Scientist: The target is a peptidylprolyl isomerase from Bacteroidota: MKFVSLALVLWLSLSSLGFAQTKSVENEKFVFLNNGATIGMIVKSVIKADKQRLKLTDQQLPKAKEIITNATVSFNEGVKKLKASGMTSKKLRALAVAVETDKVHAYKPLLTPEQYTILVANHKKVFPEAKV

The starting design is a 63-residue minibinder: QSKEELKIQVEVLVYILQSYGGDKVEEVLKNDGYEFDEDFLDRMSKEELRKLISKFMDVIREA

Structure prediction before any mutation:
């Protein structure tokens, strides 16, 4: 079988899995919050704030929701790993910096230059040690 | 629930809310009369930490 055919099958499979995972993951509980918040509740809160601050258009919202969901899942998974290996405030901040910096990079092709400038400015205010 | 666990819960919530920009965290702290500095959690009692966690959770739930 030629290499191209395998790559197409993997691409289609990954796209389907990613979409299904996003839908099912929204009901997952965020750790350390006394079962008080799901991924979906956090994503709803974050997308509302990002929409207002960046002036996201309705056309941008579906991709923005995906980006925010992936970042929230990544943060939750990182917190789970830190819980298992030994949590410190320094390690938690390093995790938060890494996750939010990846989110900023994921936003770049979606946003206008003006929107991206706003996002980067806020990121540097919150995490001055971050390299964007 | 130890004070250290409560402090970690606050820190997790701070990072979640800093996705909105740091203004929301500072707004909650100022409305409750706390100064926002690197050691503010160490000065809080367990009950103050629980109250702060509840307020940050309300911000998430009410969005």
């Amino acid at each position: 079988m030629k290499f191209v055919s395998l790559a197409l099958v993997l691409w289609l499979s990954l796209s389907s899995l990613g979409f299904a995972q996003t839908k099912s993951v929204e009901n997952e509980k965020f750790v350390f919050l006394n079962n008080g918040a799901t991924i979906g509740m956090i994503v709803k809160s974050v997308i509302k704030a990002d929409k207002q601050r960046l002036k996201l258009t309705d056309q941008q919202l579906p991709k923005a929701k995906e980006i925010i969901t992936n970042a929230t899942v990544s943060f939750n998974e990182g917190v789970k790993k830190l819980k298992a290996s030994g949590m410190t405030s320094k390690k938690l901040r390093a995790l938060a910096v890494a996750v939010e910096t990846d989110k900023v990079h994921a936003y770049k092709p979606l946003l206008t230059p003006e929107q991206y400038t706003i996002l980067v400015a806020n990121h540097k205010k919150v995490f001055p040690e971050a390299k964007v | 629930q130890s004070k250290e666990e409560l402090k970690i819960q606050v820190e997790v919530l701070v990072y979640i809310l800093q996705s909105y920009g740091g203004d929301k965290v500072e707004e909650v702290l100022k409305n409750d009369g706390y100064e926002f500095d690197e050691d503010f959690l160490d000065r809080m009692s367990k009950e103050e930490l629980r109250k702060l966690i509840s307020k940050f959770m309300d911000v998430i739930r009410e969005a």

How does it sit?

Colleague: Every structure and outcome here comes from computation, not measurement. Binder helix 1 lays I8, V12, L13, Y15 and I16 against a hydrophobic target surface that includes F30, F32, L33, F75, M87 and L92. Binder Q9, E11, S19 and Y20 add hydrogen bonds, while helix 4 covers target G36, A37, M41 and I42.

Scientist: What does Y15K do in the first round?

Colleague: It ranks far lower. Lysine keeps the tyrosine's contacts with target F75, L92, R93 and A96, but loses F127 and brings positive charge near R93. Lost aromatic packing and repulsion probably both contribute.

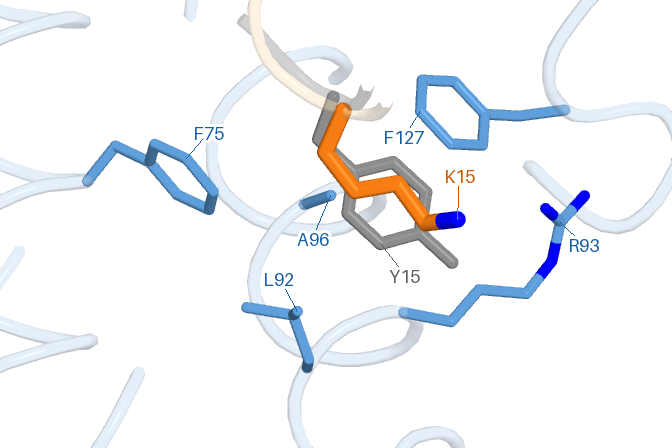
Y15K beside target F75, R93 and F127, with the old side chain gray, the new one orange and target residues blue. Throughout, dashed lines are the polar contacts of just the one model drawn; a bond that most other predictions lack is treated as absent in the text.

Scientist: And S19Q/Y20I?

Colleague: The pair is predicted to be neutral, so it is not kept. Q19 reaches target E100 and hydrogen bonds to K103, while I20 only touches target S45, giving up the tyrosine's hydrogen bond there and its contacts with V46 and A49. Both backbone bonds to target R53 disappear, as does binder D23's salt bridge to target K125. Gains may offset losses.

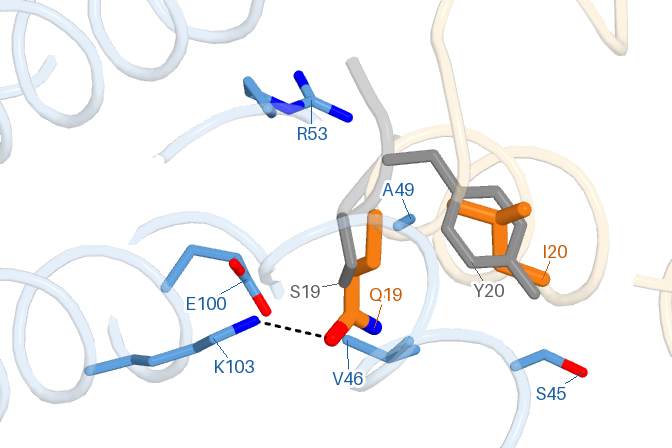
S19Q/Y20I with target S45, V46, A49, R53, E100 and K103.

Scientist: What about R61M, in helix 4?

Colleague: That ranks far lower. Arginine rests against target M41, but the variant cannot be placed reliably, so contacts cannot explain the drop.

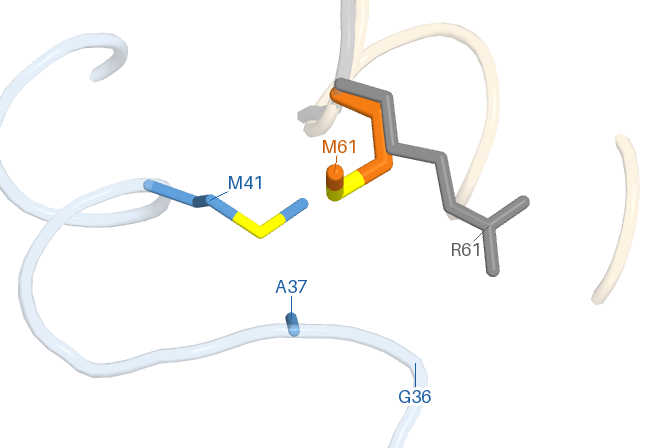
R61M laid onto the earlier design's pose, near target G36, A37 and M41.

Scientist: And A63W, at the binder's tail?

Colleague: It is predicted to be strongly deleterious. Alanine sits against target S45, and with tryptophan no dependable pose emerges. The large ring may lack room.

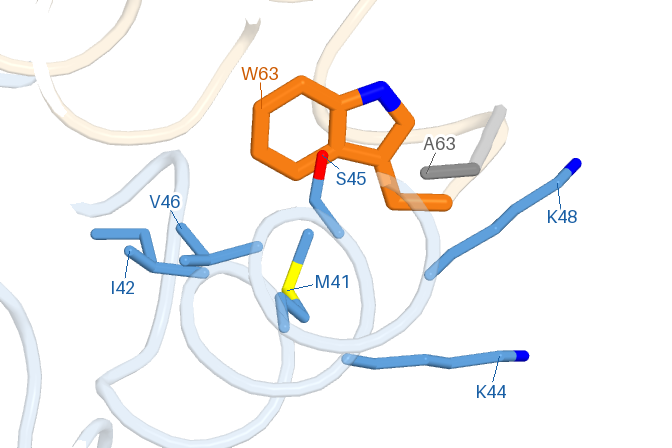
A63W overlaid on the earlier design's pose, near target K44 and S45.

Scientist: How does V12I fare?

Colleague: It ranks higher and becomes the incumbent, the design that later substitutions build on. Valine touches target F30 and L92; isoleucine also reaches F32, L33 and V79. The extra carbon seems to fill this hydrophobic pocket better.

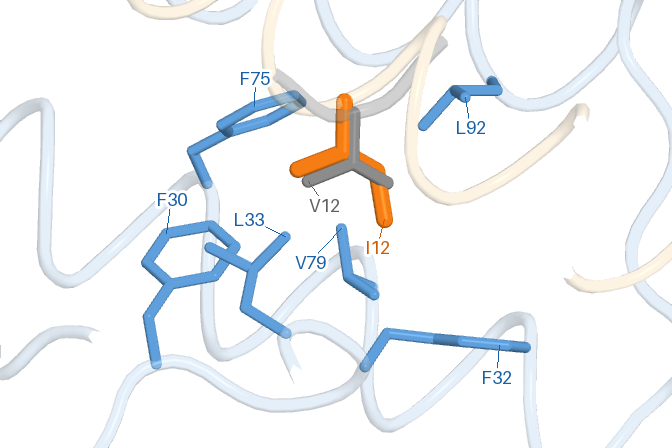
V12I among target F30, F32, L33, V79 and L92.

Scientist: What happens with I8F?

Colleague: The prediction is neutral, and I8 stays. Phenylalanine adds target T88 to the contacts with F32 and M87. Elsewhere, binder Q9 loses its hydrogen bond to target N34, and binder I60 replaces R61 against target M41, which looks like an even trade.

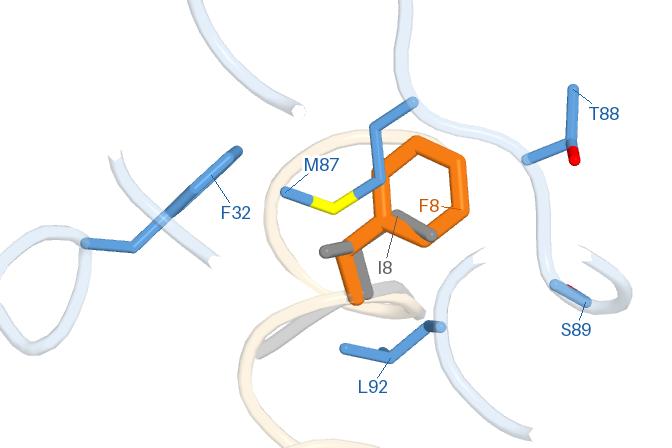
I8F beside target F32, M87 and T88.

Scientist: And S19A?

Colleague: It ranks lower. Alanine still touches target V46, but the backbone hydrogen bond to R53 goes, as does binder I12's contact with target V79. Since alanine has the same backbone atoms, a small shift of the helix may be responsible.

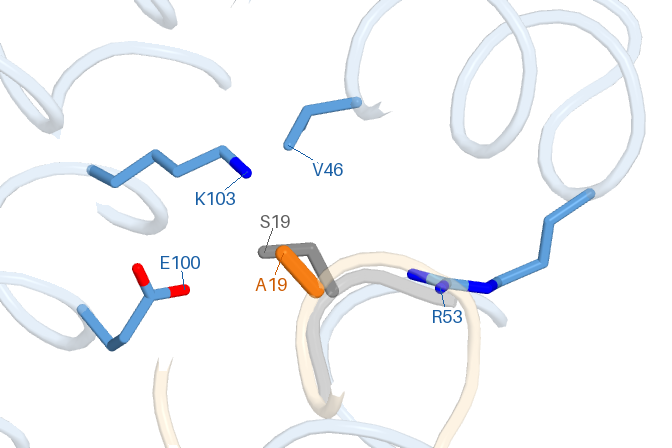
S19A near target V46 and R53.

Scientist: What does Y15E give?

Colleague: A design that ranks far lower, with no trustworthy placement. Glutamate might seem a partner for target R93, but it probably cannot replace the ring's packing against F75, L92 and F127.

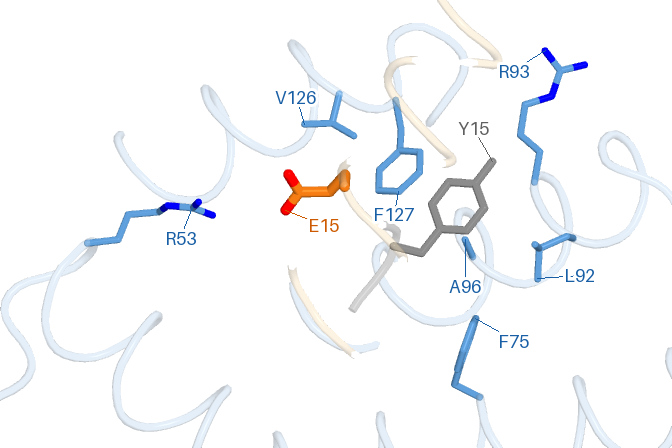
Y15E with target F75, L92, R93 and F127.

Scientist: How about G22P, in the loop after helix 1?

Colleague: This substitution is predicted to be beneficial and joins V12I in the incumbent. Glycine only grazes target N122, whereas proline rests on both N122 and K125. Its ring offers more surface and may also stiffen the loop.

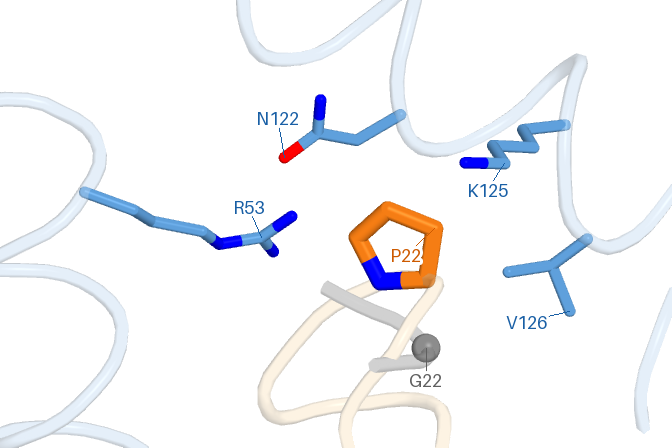
G22P beside target N122 and K125.

Scientist: And Y15W?

Colleague: It ranks far lower. Tryptophan keeps target F75 and A96, gains F30 and hydrogen bonds to E100, but leaves L92, R93 and F127. Binder I16 also loses target F75. Aromatic character alone is apparently insufficient, as the larger ring sits differently.

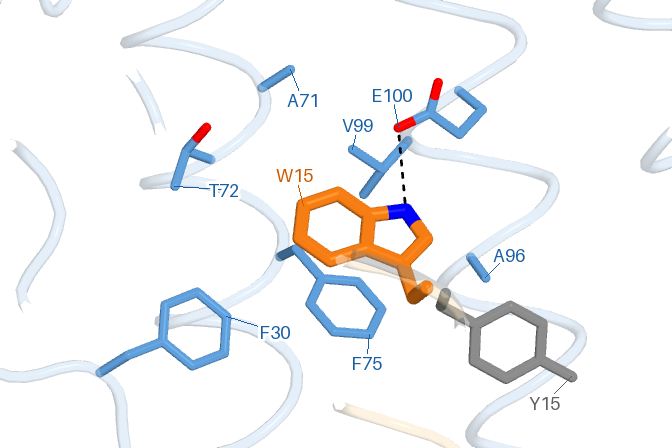
Y15W among target F30, F75, A96 and E100.

Scientist: What does R61M do on the present incumbent?

Colleague: It ranks lower, so arginine stays. Methionine keeps target M41 and adds A37, but binder M57 loses target G36, and binder Q9 loses its bond to target N34. Extra hydrophobic contact seems a poor exchange for arginine's polar tip.

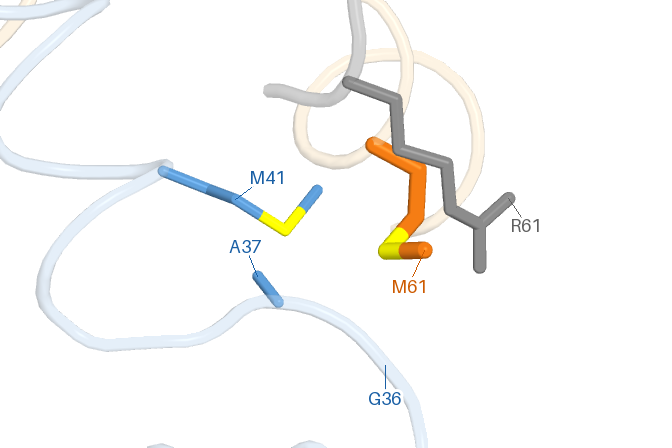
R61M near target G36, A37 and M41.

Scientist: And I12Y?

Colleague: The prediction is strongly deleterious. Isoleucine nestles among target F30, F32 and L92, while the tyrosine variant has no reliable pose. The pocket probably cannot take a bulky ring with a hydroxyl.

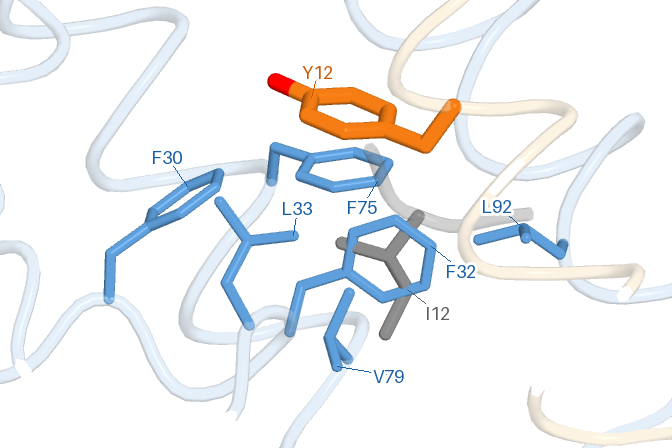
I12Y with target F30, F32 and L92.

Scientist: What comes of I8F/V10A?

Colleague: The pair ranks higher, and both enter the incumbent. Binder position 8 keeps target M87 and trades F32 for T88, while binder I12 picks up target L33. Position 10 has no steady target contact before or after. I8F alone is neutral on an earlier incumbent and V10A is not isolated, so neither can take the credit.

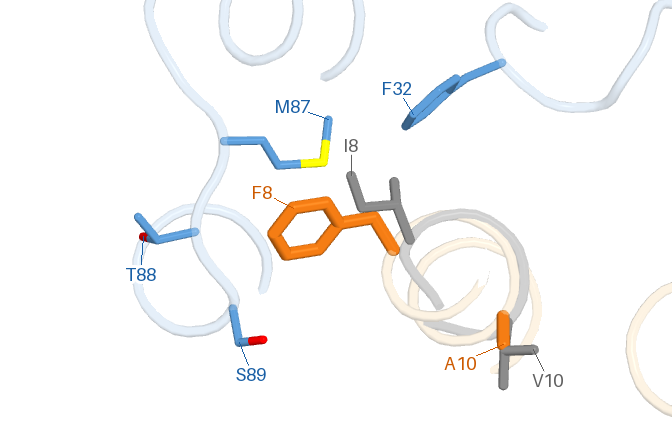
I8F/V10A with target F32, M87 and T88.

Scientist: And Q9E/M44L?

Colleague: That ranks far lower, and its placement is uncertain. Binder Q9 hydrogen bonds to target N34 and the backbone of F32, whereas binder M44 makes no lasting contact. Glutamate lacks glutamine's hydrogen bond donor, which could matter, but this round cannot separate the substitutions.

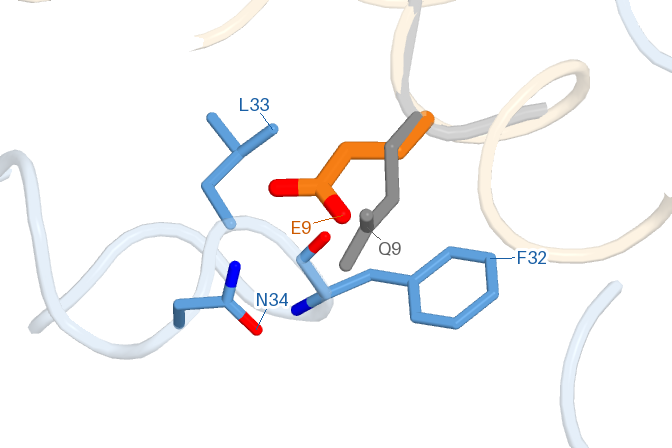
Q9E laid onto the earlier design's pose, near target F32, L33 and N34.

Scientist: What about L29A, in helix 2?

Colleague: It is predicted to be deleterious. Neither side chain steadily touches the target, yet binder M57 loses target L33, and binder I60 loses a backbone bond to target S45. Leucine may support the fold that positions helix 4.

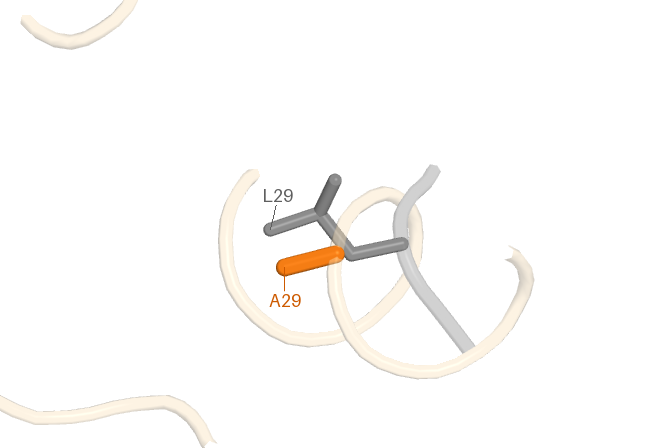
L29A, with no target residue close enough to be drawn.

Scientist: And Y20I/E38D?

Colleague: It ranks about level, leaving the incumbent in place. Isoleucine keeps touching target S45 and V46 but loses A49 and the hydrogen bond to S45. It gains a backbone bond to target R53, and binder S19 bonds to target K103, perhaps compensating. Binder position 38 makes no consistent contact either way.

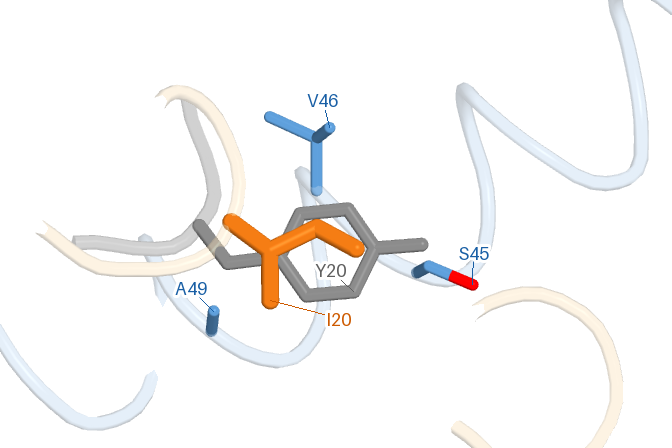
Y20I beside target S45, V46 and A49.

Scientist: Which design is best overall?

Colleague: The one carrying I8F/V10A/V12I/G22P, which ranks far higher than the start and has a confidently predicted interface: QSKEELKFQAEILVYILQSYGPDKVEEVLKNDGYEFDEDFLDRMSKEELRKLISKFMDVIREA

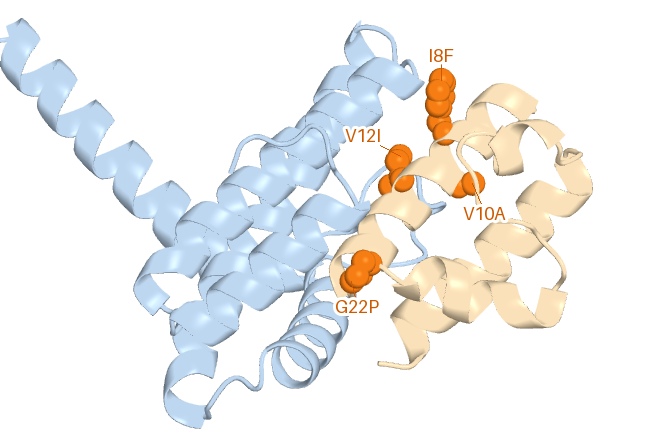
The final complex, with the target pale blue, the binder pale orange and side chains that differ from the start as orange spheres.

Scientist: So what does this target want from a binder?

Colleague: The predictions favor a closely fitted hydrophobic face on helix 1: isoleucine at 12 against target F30, F32 and L92, tyrosine at 15 spanning target F75 to F127, and I16 alongside. Around it, they favor keeping the binder's polar Q9 and S19, proline at 22, and F8 together with A10. Position 20 tolerates isoleucine in both pairs tried. Further along the binder, they favor leucine at 29, arginine at 61 and a small alanine at 63.

They argue against lysine, glutamate or tryptophan at 15, tyrosine at 12, alanine at 19 or 29, methionine at 61, tryptophan at 63, and the pair Q9E/M44L.